The target is a polymerase nucleotidyl transferase domain-containing protein from Bacillota. Its site for the binder spans the face of a helix, neighbouring strands and loops, with both acidic and hydrophobic side chains.

Target sequence: MVGDEVRKVTMDLAEELKKLYKDKLKAVILYGSEVRGTAQEDSDIDILVLVDVEPEELRSYEDALSDISTEFALEFFKVFSIIDVSFKEFSKWKDVSPFYKNVAREGVILYAMSIS

Starting minibinder, 94 residues: MKEYQRAGEKLLREPTVENFEEFMRALEKEMRRIRRIIAGYRAANNFLKYVLDVARKLQELLESGKIGEENFRKAMRVLLRMTERLARFARRVQ

Co-folded model of the target and the binder:
């Protein structure tokens, strides 16, 4: 269960991620203790970002992603643990990888690109 | 000995299409396992960068006078918590 404060902040985070990845951004997914309802005050905010690029291209975003994470950490005094992965890799392995399976099953969608 | 290595030895003894298919299935399974490990190292490396970027930015804010004492303490506690995650991660990968 996700609290109202966390939801507001993570929606703002999703907006910054949309600015970074633009039309490559497929999804922003909240997972971990926040969605399981086990979060403590000092728990991380865990985010998975699905980006429609080849895995090798993710490196080109790492400086900007870290800048966003740093700004949010220092503004809201929380650890934002953000992992970006290739959407193609996630789609390929979501039924096999324990991590991807858990996120696909229990994650809260903060943003998803419209298919139609 | 891993599953794909055993299938490979079987394939060397009997080089059939069927045995190659068995080898390929086992090899692909191992490649998926290795990909998860590599992704884990990338995520850890990105987290190390993140910790340092927070530290550098907090240093800049302190030096420029753009952060008050109370907010500095809050940010410093976040940074210290991040470093605790680094220590736990370092123990797991050894």
């Amino acid at each position: 269960m996700v609290g109202d404060e966390v939801r507001k902040v993570t929606m703002d985070l999703a907006e910054e991620l949309k600015k970074l990845y633009k039309d490559k951004l497929k999804a922003v997914i909240l997972y971990g203790s926040e969605v399981r309802g086990t979060a403590q005050e000092d728990s991380d905010i865990d985010i998975l970002v699905l980006v429609d690029v080849e895995p090798e291209e993710l490196r080109s975003y790492e400086d900007a992603l870290s800048d966003i994470s740093t700004e949010f950490a220092l503004e809201f005094f929380k650890v934002f643990s953000i992992i970006d992965v290739s959407f193609k890799e996630f789609s390929k392995w979501k039924d096999v990888s324990p991590f991807y399976k858990n996120v696909a099953r229990e994650g809260v969608i903060l943003y998803a690109m419209s298919i139609s | 000995m891993k599953e794909y290595q055993r299938a490979g030895e079987k394939l060397l003894r009997e080089p059939t299409v069927e045995n190659f298919e068995e080898f390929m299935r086992a090899l692909e399974k191992e490649m998926r396992r290795i990909r998860r490990i590599i992704a884990g190292y990338r995520a850890a490396n990105n987290f190390l960068k993140y910790v340092l970027d927070v530290a550098r930015k907090l240093q800049e804010l302190l030096e420029s006078g753009k952060i008050g004492e109370e907010n500095f303490r809050k940010a410093m506690r976040v940074l210290l918590r991040m470093t605790e995650r680094l220590a736990r991660f370092a123990r797991r990968v050894q």

Every structure and outcome here is predicted by computation, and none is measured in an experiment. The starting binder meets the site mainly through helices 3 and 4. A script chooses the mutations, and each mutant is built on and compared with the template, the best design so far.

## Mutant 1

What happens if we combine Tyr50Asn, Asp53Arg and Arg85Glu?

Prediction: The mutant is expected to bind more weakly and is dropped. In the template, Tyr50 rests against target Ser69, Ala73 and Phe80, Asp53 hydrogen-bonds to target Ser66, and Arg85 forms a salt bridge with target Asp44. The mutant cannot be placed reliably, but a glutamate at 85 could turn that attraction into repulsion.

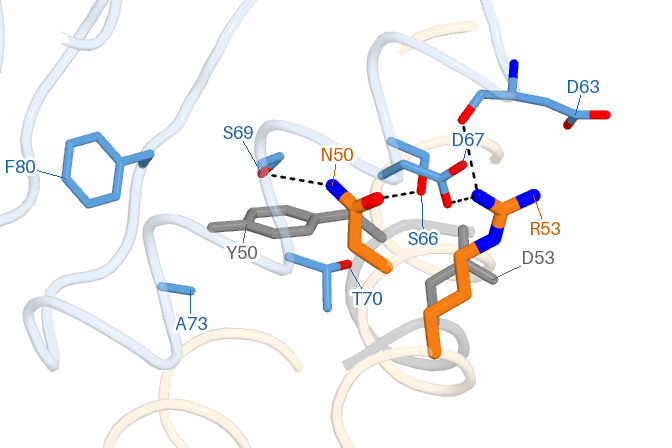
Tyr50Asn and Asp53Arg with target Ser66, Asp67, Ser69 and Phe80, showing old side chains in gray, new ones in orange and target residues in blue. The close-ups each come from a single predicted structure, whose polar contacts are dashed; the description keeps to bonds found in a majority of the models.

## Mutant 2

How does the binder respond to Tyr50Thr with Ala75Gly?

Prediction: The pair is predicted to boost binding and is carried forward. On helix 3, Thr50 gives up target Ala73 and Phe80, keeps Ser69 and hydrogen-bonds to Ser66. On helix 4, Gly75 only grazes target Phe77, which the alanine lay against. Binder Ala43 and Leu58 now reach target Ile83 and Leu74, respectively, so smaller side chains may let the helices settle closer.

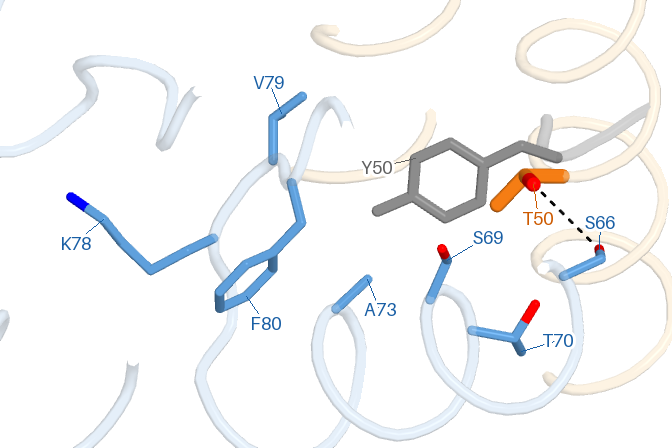
Tyr50Thr with target Ser66, Ser69, Ala73 and Phe80.

## Mutant 3

What would you expect from Arg35Asp and Val78Phe?

Prediction: Modelled binding is far weaker, and the template stays. Arg35, on helix 2, only brushes target Trp93, whereas Val78 sits against target Phe77 and Lys78. A phenyl ring may crowd that loop, though the mutant's position is too uncertain to tell.

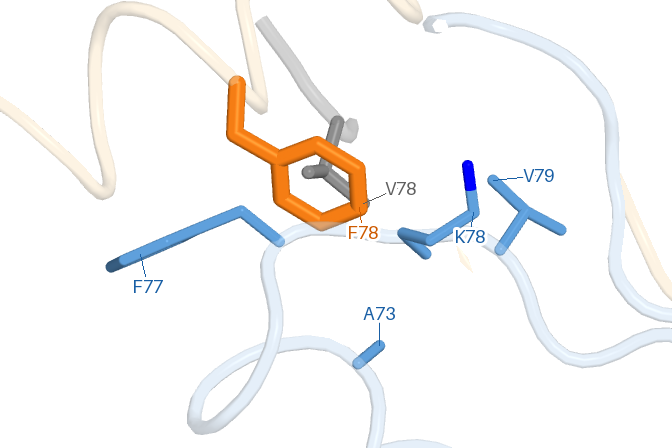
Val78Phe with target Phe77, Lys78 and Val79.

## Mutant 4

Where do Arg32Glu and Asn71Gln take us?

Prediction: They are predicted to diminish binding, so neither is kept. Glu32 retains the arginine's contact with target Trp93 and adds a hydrogen bond to it, but brings negative charge near target Glu89. Gln71 largely loses the asparagine's contact with target Phe77, and binder Val78 parts from target Lys78. Repulsion and a looser fit on the loop may both contribute.

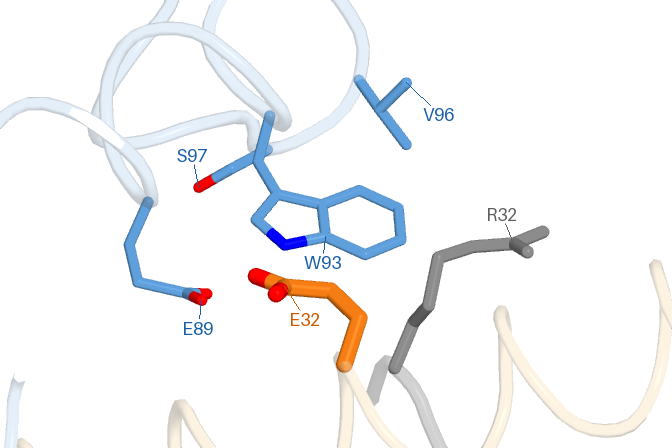
Arg32Glu with target Glu89 and Trp93.

## Mutant 5

What follows from Thr50His and Arg56Lys?

Prediction: This mutant is predicted to bind more weakly and is set aside. His50 still touches target Ser69 but lacks threonine's hydrogen bond to target Ser66. Position 56 makes no lasting contact with either side chain, so the lost bond is the likelier cause.

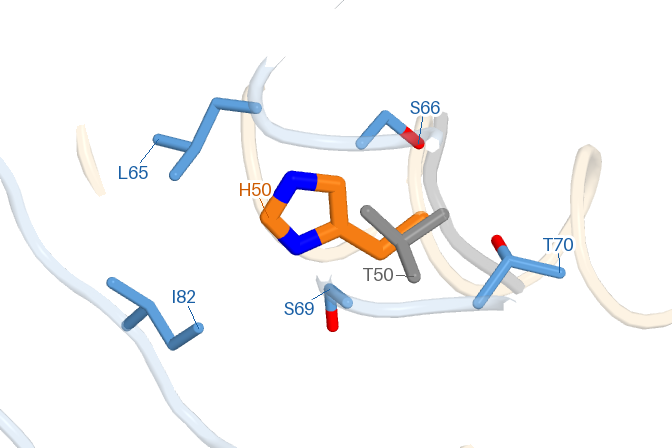
Thr50His with target Ser66 and Ser69.

## Mutant 6

How do Asn71Asp, Gly75Ala and Arg85Lys fare together?

Prediction: Computed binding falls sharply, leaving the template unchanged. There, Asn71 lies against target Phe77, Gly75 skims target Leu74 and Phe77, and Arg85 engages target Asp44, Asp46 and Ser81. Lysine may not span those partners as arginine's broad tip does, but without a dependable complex we cannot assign the loss.

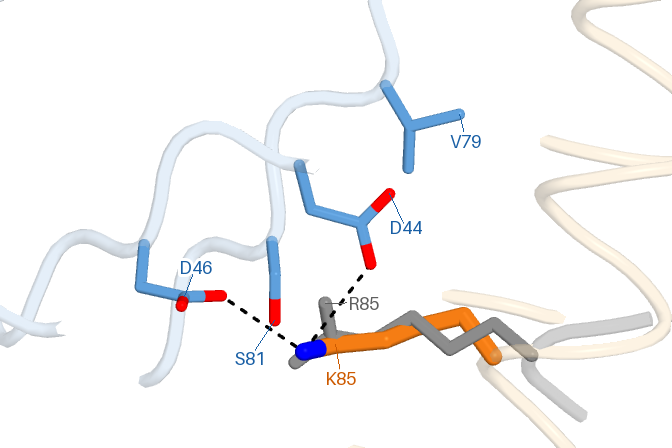
Arg85Lys with target Asp44, Asp46 and Ser81.

## Mutant 7

What about Asp53Tyr, Val78Thr and Arg81Met?

Prediction: The set is predicted to diminish binding greatly and is discarded. It removes the carboxylate that hydrogen-bonds to target Ser66, puts a hydroxyl where valine met target Phe77, and takes a positive charge from beside target Asp42. Any of these could matter, and no clear binding arrangement emerges to separate them.

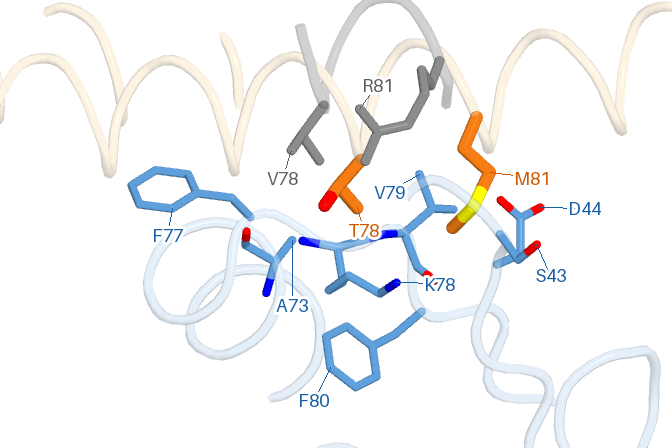
Arg81Met and Val78Thr, overlaid on the template's pose, with target Asp44, Phe77 and Val79.

## Mutant 8

Which way do Thr50Tyr and Asn71Asp move binding?

Prediction: The mutant is expected to bind much more weakly, so we keep the template. Its Thr50 contacts target Ser66 and Ser69, and its Asn71 target Phe77; the mutant's contacts are unresolved. Tyrosine fitted in the starting design, but may suit a binder carrying Gly75 less well.

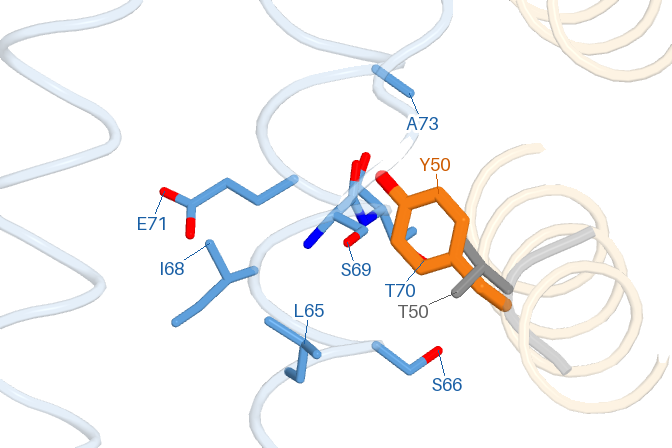
Thr50Tyr, overlaid on the template's pose, with target Ser66, Ser69 and Ala73.

## Mutant 9

What do Val78Met and Arg81Glu do on helix 4?

Prediction: A large loss of binding is predicted, and both are dropped. Template Val78 leans on target Phe77 and Lys78, and Arg81 on target Asp42 and Val79. With no trustworthy placement of the mutant, we can only infer that methionine is too long or that the acidic loop repels glutamate.

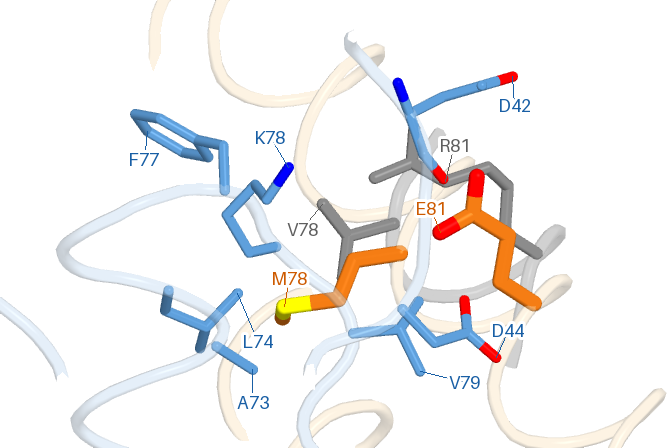
Val78Met and Arg81Glu, overlaid on the template's pose, with target Asp42, Asp44 and Phe77.

## Mutant 10

And on helix 3, what do Arg42Asn and Lys49Arg do?

Prediction: They are predicted to weaken binding severely and are not retained. Template Arg42 touches target Leu58 and holds target Asp84 by a salt bridge and a backbone hydrogen bond, while Lys49 pairs with target Asp63. The new contacts are uncertain, but Arg49 keeps its position's charge, making the short, neutral Asn42 the stronger suspect.

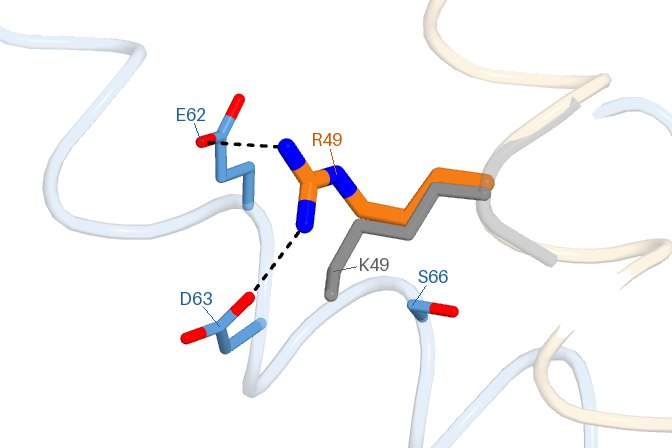
Lys49Arg with target Glu62, Asp63 and Ser66.

## Mutant 11

What comes of Arg36Val, Phe47Leu and Arg85Lys?

Prediction: Modelled binding diminishes, and the template stands. Leu47 loses phenylalanine's contacts with target Val79 and Ser81. Lys85 keeps the salt bridge to target Asp44 but lets go of Asp46 and Ser81. Val36 lightly touches target Ser97 and Phe99, where arginine had no steady partner. Gains elsewhere, including a salt bridge from binder Arg35 to target Glu89, apparently do not compensate.

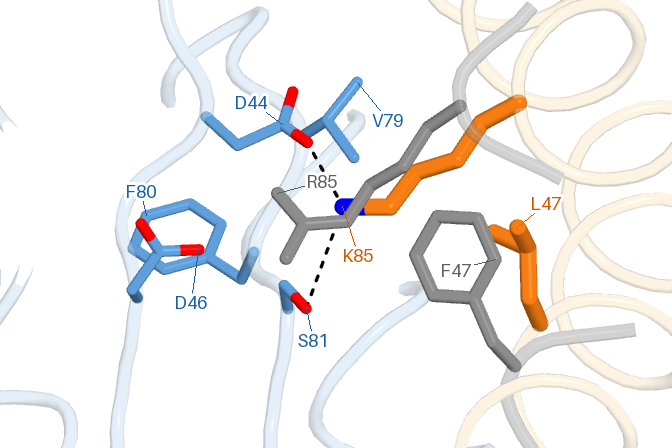
Arg85Lys and Phe47Leu with target Asp44, Asp46, Val79 and Ser81.

## Mutant 12

How does binding respond to Asn71Asp with Arg88Asp?

Prediction: The mutant is predicted to bind more tightly and becomes the template. Asp71 lies against target Phe77 as asparagine did, and Asp88 loses arginine's glancing contact with target Asp44. Binder Arg36 gains target Trp93 and Ser97, and binder Ala39 also reaches Trp93, while Arg81 leaves target Asp42. The benefit may therefore be indirect. Evidently Asp71 can be tolerated, which points to its companions in mutants 6 and 8.

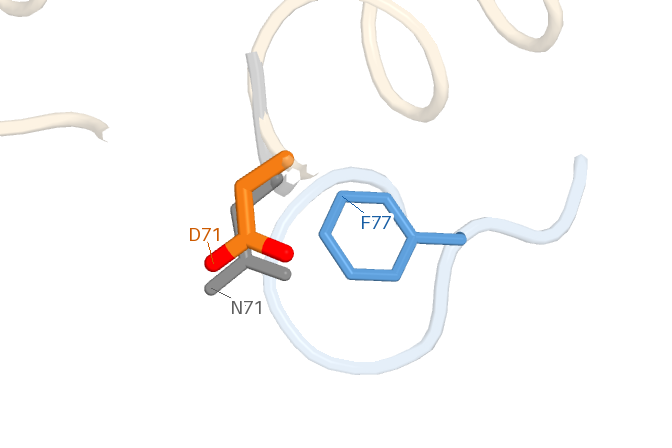
Asn71Asp with target Phe77.

## Mutant 13

What is the effect of Gln5Glu and Arg91Glu?

Prediction: Together they are expected to boost binding, and both join the template. Neither position, on helices 1 and 4, holds the target before or after. The only new feature is binder Arg35 approaching the like-charged target Lys92, so the contacts do not explain the gain.

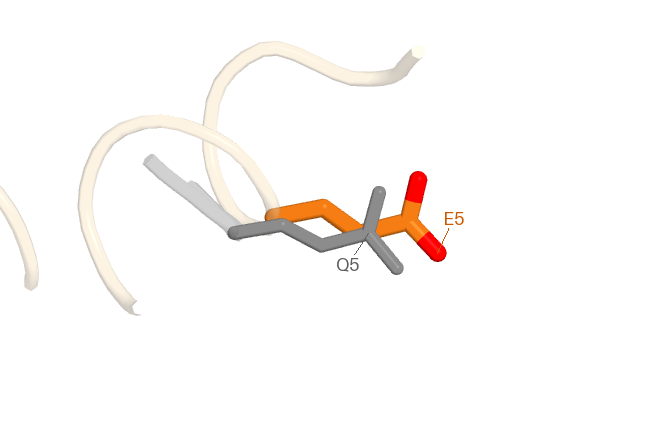
Gln5Glu, with the old binder overlaid on the new pose and no target residue near enough to draw.

## Mutant 14

What if we make Lys57Ile, Val78Leu and Arg81Asn?

Prediction: Much weaker binding is predicted, and none is kept. Template Lys57 rests on target Leu74, Val78 fits against target Phe77, Lys78 and Val79, and Arg81 bonds to the target's Asp42 backbone and Asp44 side chain. Leucine's different branching or asparagine's lack of reach and charge could upset this, although the mutant complex is too uncertain to inspect.

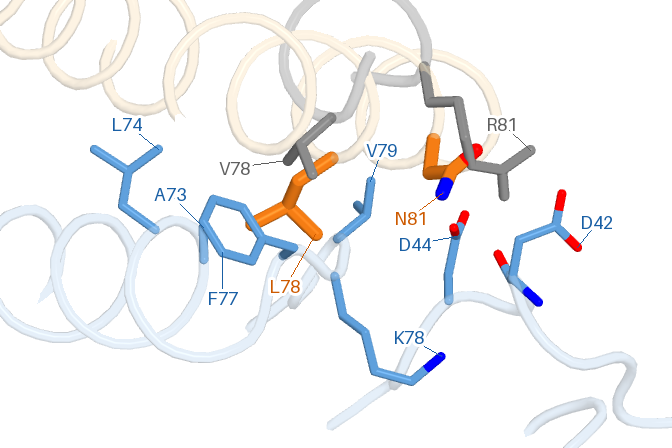
Val78Leu and Arg81Asn, overlaid on the template's pose, with target Asp42, Asp44, Phe77 and Val79.

## Mutant 15

What would you expect of Gly8Ala, Asn46Gln and Thr83Val?

Prediction: This mutant is predicted to bind far more tightly and takes over as the template. Gln46, longer by one methylene, keeps asparagine's contact with target Glu62 and adds a hydrogen bond to its backbone. Positions 8 and 83 have no steady target contact before or after, but alanine favors helices and valine is more hydrophobic than threonine, so they may stabilize the binder. The credit cannot be divided among the three.

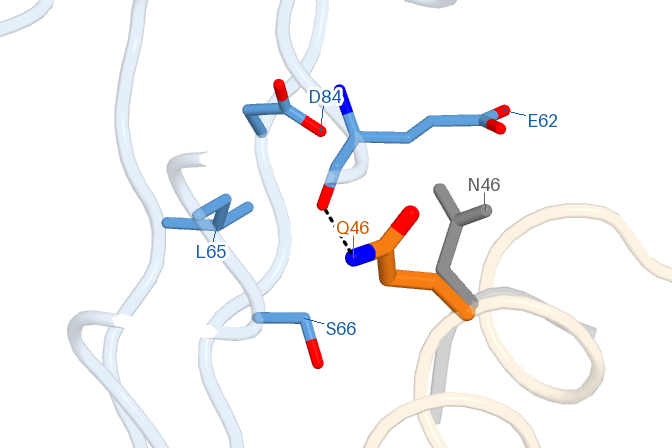
Asn46Gln with target Glu62, Leu65 and Ser66.

## Mutant 16

Where do Gly75Arg and Arg85Asp lead?

Prediction: They are predicted to diminish binding steeply and are discarded. Template Gly75 just reaches target Leu74 and Phe77, and Arg85 bridges target Asp44 and Asp46. The mutant finds no convincing position, plausibly because arginine crowds the hydrophobic patch and aspartate repels the acidic one.

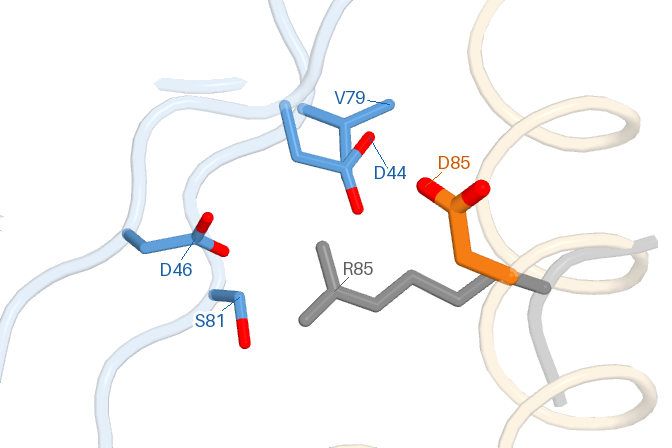
Arg85Asp with target Asp44, Asp46 and Ser81.

## Mutant 17

How do Val54Thr and Arg85Asn fare?

Prediction: Computed binding is far weaker, so the template remains. Thr54 keeps target Leu74 and swaps valine's nonpolar contact with target Thr70 for a hydrogen bond. Asn85 hydrogen-bonds to target Asp44, but arginine's salt bridges and its bond to target Ser81 vanish, and binder Phe47 also loses Ser81. The missing charge pairing probably outweighs the new contacts.

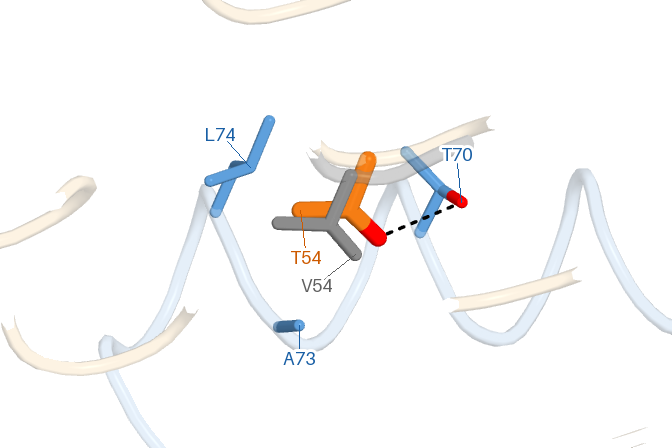
Val54Thr with target Thr70, Ala73 and Leu74.

## What the target wants

The best design is mutant 15, predicted to bind far more tightly than the start. It carries Gln5Glu, Gly8Ala, Asn46Gln, Tyr50Thr, Asn71Asp, Ala75Gly, Thr83Val, Arg88Asp and Arg91Glu.

Final sequence: MKEYERAAEKLLREPTVENFEEFMRALEKEMRRIRRIIAGYRAANQFLKTVLDVARKLQELLESGKIGEEDFRKGMRVLLRMVERLADFAERVQ

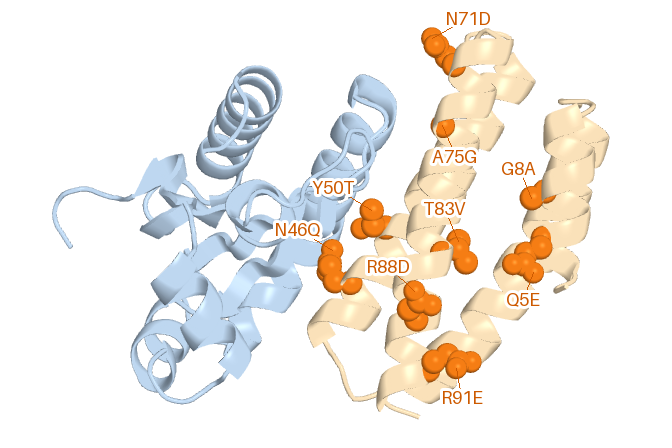
The final complex, with the target pale blue, the binder pale orange and side chains that differ from the start as orange spheres.

Because mutations always come in groups here, preferences at single positions are inferences. On binder helix 3, the predictions favor positive Arg42 and Lys49 opposite target Asp84 and Asp63, Gln46 reaching the backbone of target Glu62, and a small hydrogen-bonding Thr50 beside target Ser66. Aromatic Phe47 covers target Val79 and Ser81, while hydrophobic Val54 and Leu58 meet target Leu74.

On helix 4, they favor a tiny Gly75 and compact Val78 by the target's Phe77 loop, with Arg81 and Arg85 facing the acidic patch of target Asp42, Asp44 and Asp46. They argue against rings at binder position 50, larger or polar side chains at 78, loss of positive charge at 42, 81 or 85, and even lysine in place of Arg85.